# Interface substitutions in a nanobody against an ArsR-family transcriptional regulator

The starting design was a 125-residue nanobody (VHH), modelled against a largely helical surface of an ArsR-family transcriptional regulator.

Target sequence: MTTALHATVEAQACCAPLVAAPISPPDAEALARTLKALADPTRLRLLSLVAAHEGGEACVCDLTDPVGLSQPTVSHHLKVLVDAGLLTRDKRGVWAYYALVPGALDSVAAVLATRLRG

Starting design: QVQLQESGGGLVQAGGSLRLSCAASGHTSNIYAIGWFRQAPGKEREFVGAIKWSDGSTSYADSVKDRFTISRDNAKNTVYLEMNNLKPEDTAVYYCAALLLLLPDLSGIEPYQYWGQGTQVTVSS

Folding the sequences together gives this model.
Amino acid sequence: MTTALHATVEAQACCAPLVAAPISPPDAEALARTLKALADPTRLRLLSLVAAHEGGEACVCDLTDPVGLSQPTVSHHLKVLVDAGLLTRDKRGVWAYYALVPGALDSVAAVLATRLRG
Amino acid sequence: QVQLQESGGGLVQAGGSLRLSCAASGHTSNIYAIGWFRQAPGKEREFVGAIKWSDGSTSYADSVKDRFTISRDNAKNTVYLEMNNLKPEDTAVYYCAALLLLLPDLSGIEPYQYWGQGTQVTVSS
């Protein structure tokens, strides 16, 4: 566990030059949309379920029972994830299939690890 | 959801120029980048270039660098691909695609969620 000693020293430094480019306002907005979509226990469970299905995709019909919610409620959560760029949606007949956008979660983690260091 | 429509394709002689348009509609505020891709007969779809929606920064495949330019008309939610010094190997169906997720590399095809129907470009020798 890292101590807070060095954090207080760095908080006293005023006018220190930047050592790297900070996240731009448009990139911060894009990242925030993604993080807001992830900040929900049902949506995290849905992402995990989609990733766990064979082929990395799942029909909405296979997602309702595991999360214990109605199809309209599940569909709403999935739409939030699609609109955030985390899932793709492919309608096949009467059913919609969802898959994780390749590299999406890795990219979010990488941005947090490299652009927003704690 | 986002809808994309390409236009401006056609037949052109080698050495000529052509300008493609990609009109975006729907929830365009969610777009992070617009990418251009192309698919020649018998080949896989490949990256041509991309433009970030917010700041207009661009990136290009090496094969089209210095010949193709991507720009955006902020007022019309439209992205353009200006193709100069065209070669027969540039013959392909050209697609625009929308990326909603912040990614460091815009050239990967699979993260793009929304696609236009494509417009044919044919470069005769």

Residues are numbered sequentially along each chain, not by an antibody scheme. All structures and binding outcomes came from computation rather than experiment.

CDR1 and CDR2 met the target helix bearing D27, which formed a hydrogen bond with binder Y32 and a salt bridge with binder K52. CDR3 supplied the rest of the interface: its L100, L101 and L102 lay across the target, E110 and P111 rested on a target loop, and Q113 reached the target backbone. Each trial modified the running best, initially this design.

## Trial 1: Y32M

Y32M replaced the CDR1 tyrosine that hydrogen-bonded to target D27 and lay against A30. The variant was expected to fall short of the running best in binding. It could not be placed reliably, perhaps because methionine offers neither the hydroxyl nor the flat ring.

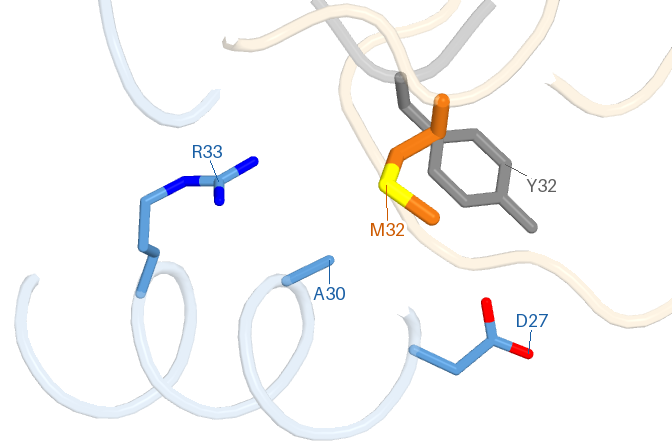
Y32M, with the old side chain in gray, the new one in orange, and target D27, A30 and R33 in blue. These views use one predicted model apiece and draw its polar contacts as dashes; some don't hold up in repeat predictions, and the text doesn't count them.

## Trial 2: L100R

In CDR3, L100R exchanged a leucine resting against target D83 for arginine. With this substitution, predicted binding went down. No dependable binding geometry emerged, suggesting that leucine's nonpolar fit mattered more than a possible charge pair with the aspartate.

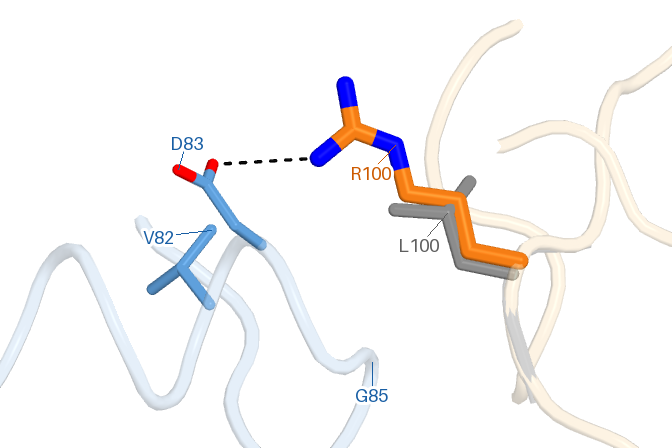
L100R beside target V82, D83 and G85.

## Trial 3: L102V

L102V shortened a CDR3 leucine that touched target D27 and made a backbone hydrogen bond to target S107. In predicted binding, the variant roughly matched the running best and was not kept.

The binder shifted, bringing V102 against target A30 and R33, with a backbone hydrogen bond to T34. Binder L101 gained a backbone-to-backbone hydrogen bond with target A84 and contacts with L86 and V108. However, binder K52, S54 and E110 lost their respective interactions with target D27, P26 and P102, so gains and losses may have cancelled.

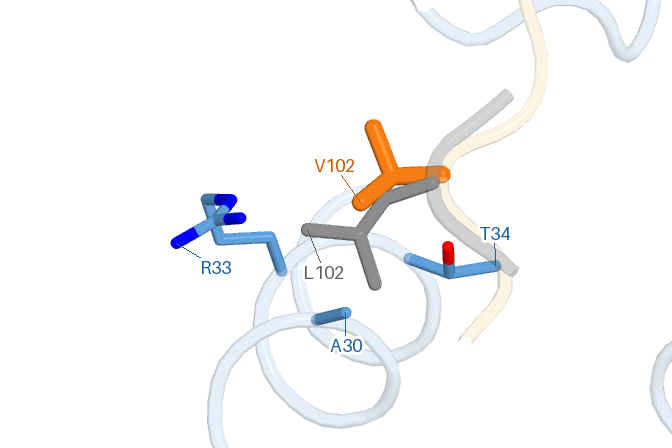
L102V near target A30, R33 and T34, with the old binder superposed on the new pose.

## Trial 4: N30S

N30S altered a CDR1 residue with a backbone hydrogen bond to target R33. The substitution hardly moved computed binding and was set aside. Serine only grazed target R33, which suggested that the hydrogen bond contributed little.

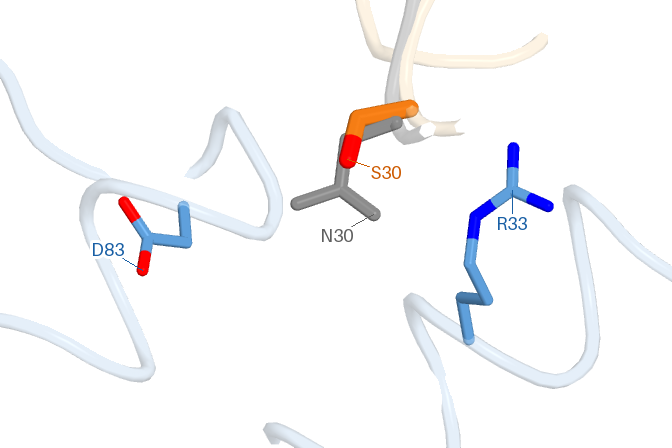
N30S with target R33 and D83.

## Trial 5: N30R+Q113E

N30R+Q113E changed the same neighbour of target R33 together with a CDR3 glutamine, which hydrogen-bonded to the backbone of target V82 and L87 and lay against G85 and V101. Predicted affinity fell relative to the running best, and the variant had no reliable placement. Glutamate lacks glutamine's hydrogen-bond donor, a plausible cause, although neither substitution was tested alone.

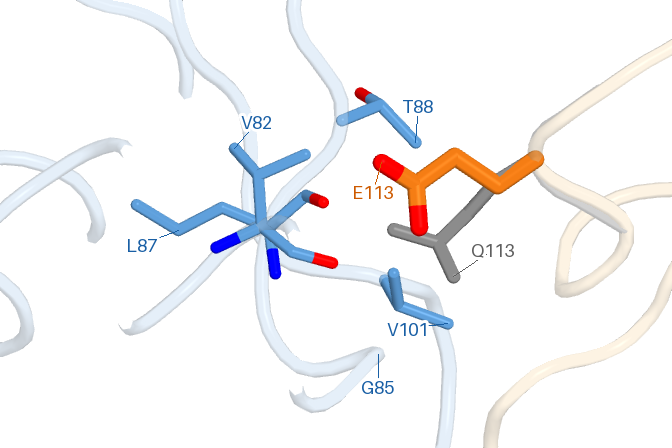
Q113E among target V82, G85, L87, T88 and V101, with the variant superposed on the earlier design's pose.

## Trial 6: H27S+E110S

H27S+E110S replaced a CDR1 histidine without persistent target contact and a CDR3 glutamate lying against target P102. The variant was expected to surpass the running best in binding, and both substitutions were carried forward. Binder S27 still made no lasting contact, and S110 still touched target P102. The contacts therefore did not explain the gain, and neither substitution could be credited separately.

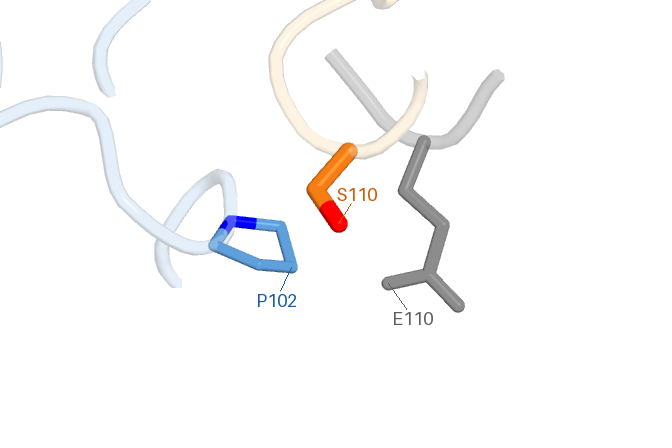
E110S beside target P102.

## Trial 7: Y32D

Y32D removed the tyrosine that hydrogen-bonded to target D27 and now leaned on both D27 and A30. Modelled binding went down. The new aspartate sat close to target D27, so repulsion between like charges probably compounded the loss of the tyrosine's interactions.

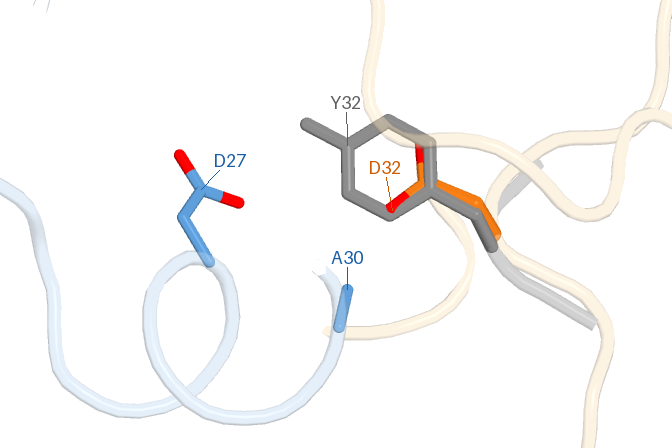
Y32D with target D27 and A30.

## Trial 8: Q113R

Q113R put arginine in place of the glutamine bonded to the backbone of target V82 and L87. In predicted binding, it underperformed the running best by a wide margin. No trustworthy complex was obtained. Arginine can donate hydrogen bonds, but its length and charge probably suited this site poorly.

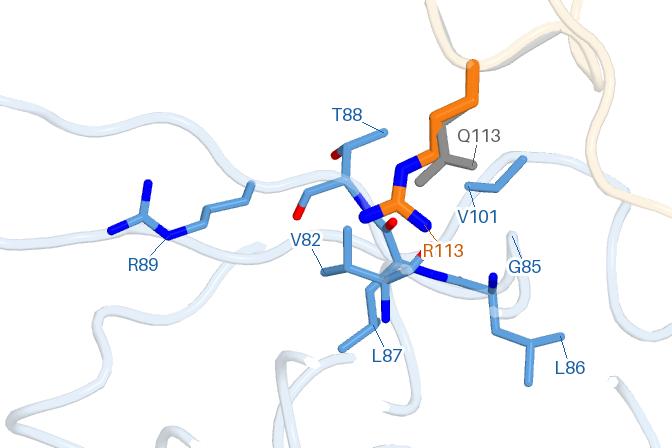
Q113R among target V82, G85, L86, L87, T88, R89 and V101, with the variant superposed on the earlier design's pose.

## Trial 9: L100G

L100G removed the side chain that now rested on target D83 and G85. The substitution severely impaired computed binding and left the binder's position uncertain. Glycine presumably gave up the packing surface and may also have loosened CDR3.

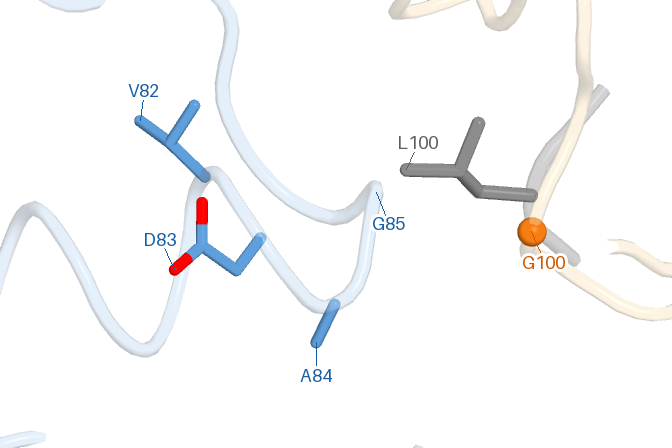
L100G with target V82, D83, A84 and G85.

## Trial 10: L100V

L100V placed a smaller hydrophobic residue at the same contact with target D83 and G85. Predicted affinity fell, though less steeply than with glycine, and again no arrangement was convincing. Together, arginine, glycine and valine suggested that this position depended on leucine's reach and shape as well as its nonpolar character.

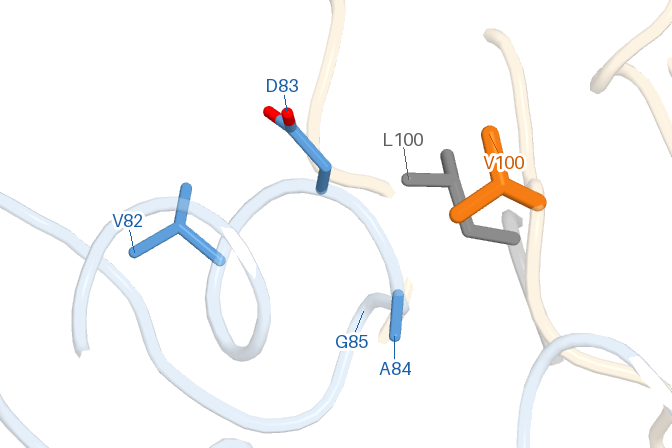
L100V with target V82, D83, A84 and G85.

## Trial 11: S29V

S29V changed a CDR1 serine that only brushed target R33. The variant was expected to bind about as well as the running best and was not adopted. Valine's contact was equally marginal. Binder N30 regained a backbone hydrogen bond to target R33, again apparently of little value.

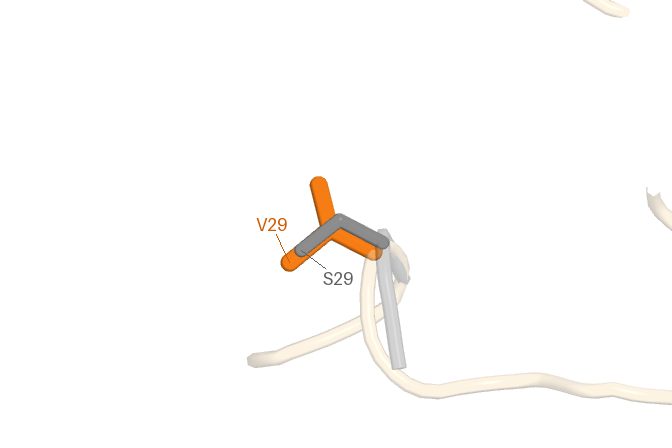
S29V, with no target residue near enough to be drawn.

## Trial 12: S29T

S29T added a methyl group to the same serine at the fringe of target R33. Predicted binding stayed essentially flat, and serine was retained. Threonine made no consistent target contact, as might be expected of a tolerant, peripheral position.

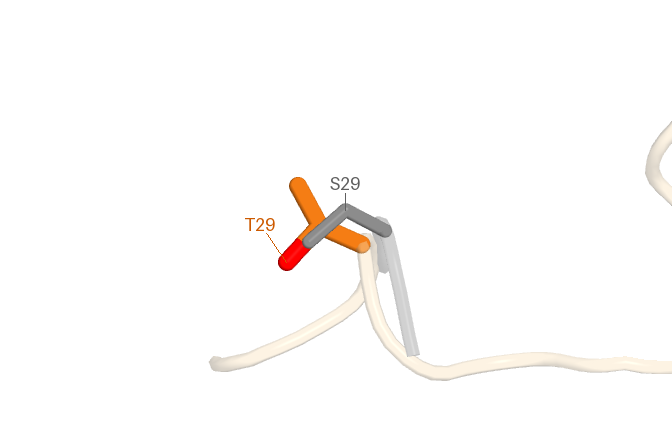
S29T, with no target residue close enough to appear.

## Trial 13: Q113N

Q113N shortened by one methylene the glutamine that engaged the backbone of target V82 and L87. In modelled binding, the variant trailed far behind the running best, with no credible placement. Asparagine preserves the amide, so the likely problem was that it could not reach the target backbone at a suitable angle.

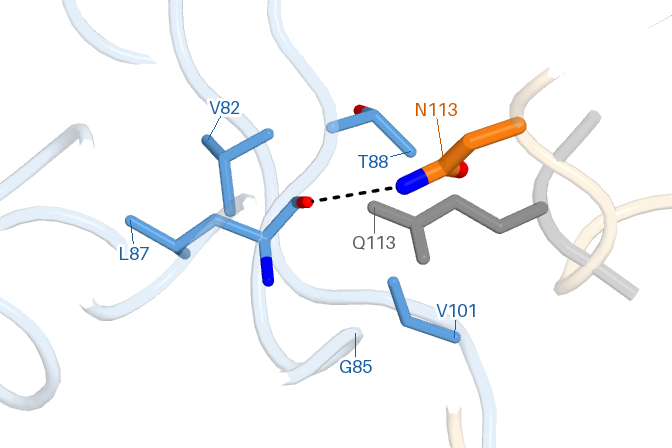
Q113N among target V82, G85, L87, T88 and V101.

## Trial 14: L102V+Y114M

L102V+Y114M altered a CDR3 leucine, now lying against target D27 and V111, and a CDR3 tyrosine that skimmed target V82. The pair greatly impaired predicted binding, and the complex could not be modelled with confidence. L102V had been tolerated alone, but in a different background, so the loss could have come from either substitution or their combination.

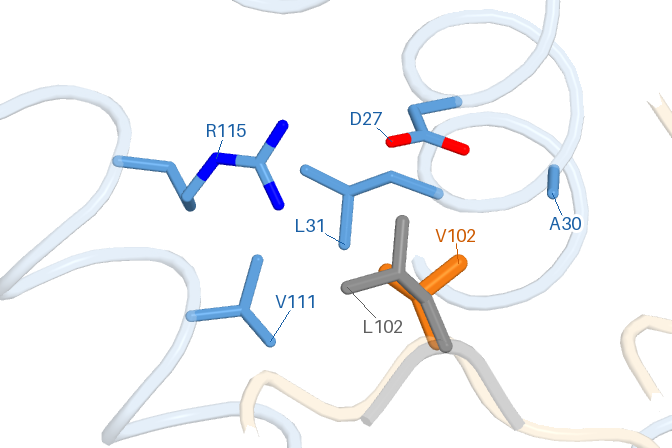
L102V with target D27, A30, L31, V111 and R115.

## Trial 15: S110D

S110D returned a negative charge to the CDR3 position touching target P102. Predicted affinity rose, and the variant became the running best. Aspartate kept that contact, while binder P104 came to rest against target V111. Charge removal was thus unlikely to explain trial 6. A short polar side chain may instead suit the loop, although aspartate and glutamate were never compared directly.

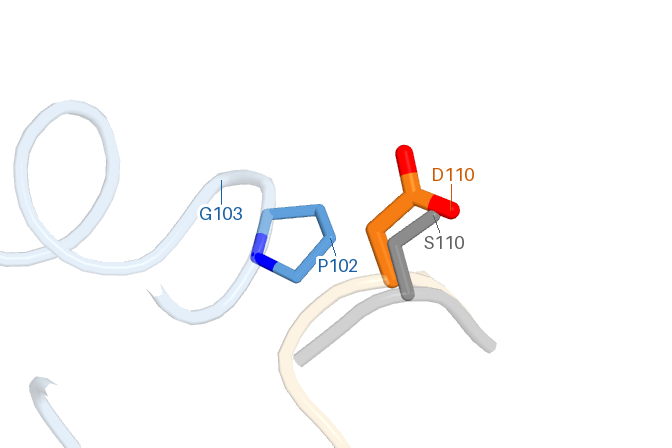
S110D beside target P102 and G103.

## Trial 16: L103P

L103P introduced proline at a CDR3 position in only glancing contact with target S107. The variant was expected to far surpass the running best in binding and was carried forward. P103 merely brushed target S107 and V111, and binder P104 lost its packing against target V111, so the contacts did not account for the gain. Proline restricts the backbone, and the adjacent prolines may have held CDR3 in a favorable shape.

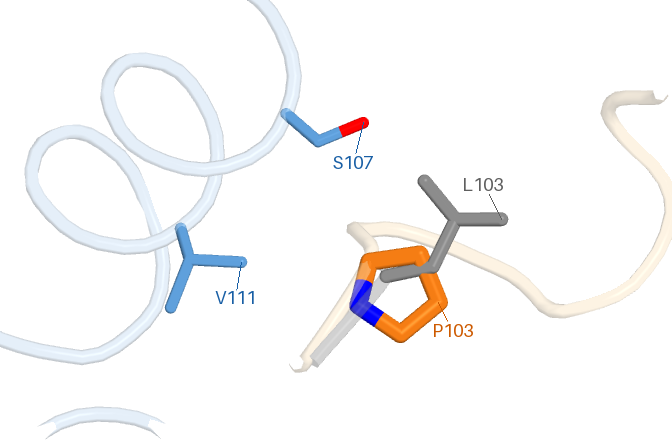
L103P with target S107 and V111.

## The final design

The best design carried H27S+L103P+E110D relative to the start. It was predicted to bind far better than the starting design, with a confidently modelled interface.

Final sequence: QVQLQESGGGLVQAGGSLRLSCAASGSTSNIYAIGWFRQAPGKEREFVGAIKWSDGSTSYADSVKDRFTISRDNAKNTVYLEMNNLKPEDTAVYYCAALLLLPPDLSGIDPYQYWGQGTQVTVSS

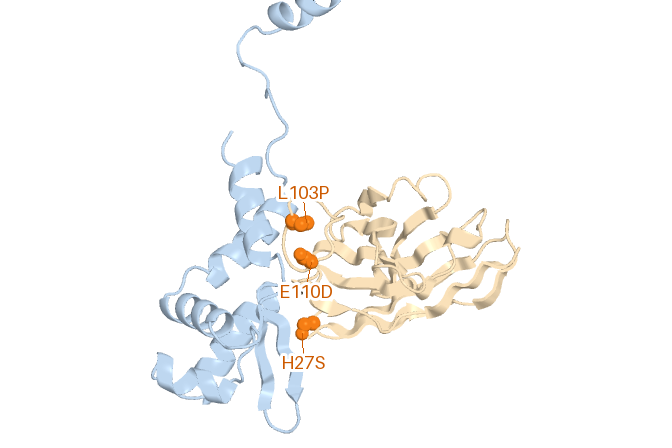
The final complex, with the target in pale blue, the binder in pale orange and the side chains that differ from the start as orange spheres.

## What the target wants from a binder

The predictions favored keeping three binder residues in particular. Q113 offered a neutral amide long enough to reach the backbone of target V82 and L87, L100 placed a suitably shaped nonpolar side chain against target D83, and Y32 supplied a ring and hydroxyl at target D27 and A30.

Around them, binder K52 paired with target D27, S54 met target P26, L101 covered target G85 and A104, and P104 lay on target S107 and A110, though none of these positions was varied. Binder L102 spanned target D27 and V111. The gains traceable to single substitutions came from aspartate at binder position 110 and, most strongly, proline at 103, possibly through loop shape.

Modest changes at binder positions 29 and 30 made little difference. The predictions argued against replacing binder Y32 with a flexible or acidic residue, shrinking or charging L100, and altering the length or charge of Q113.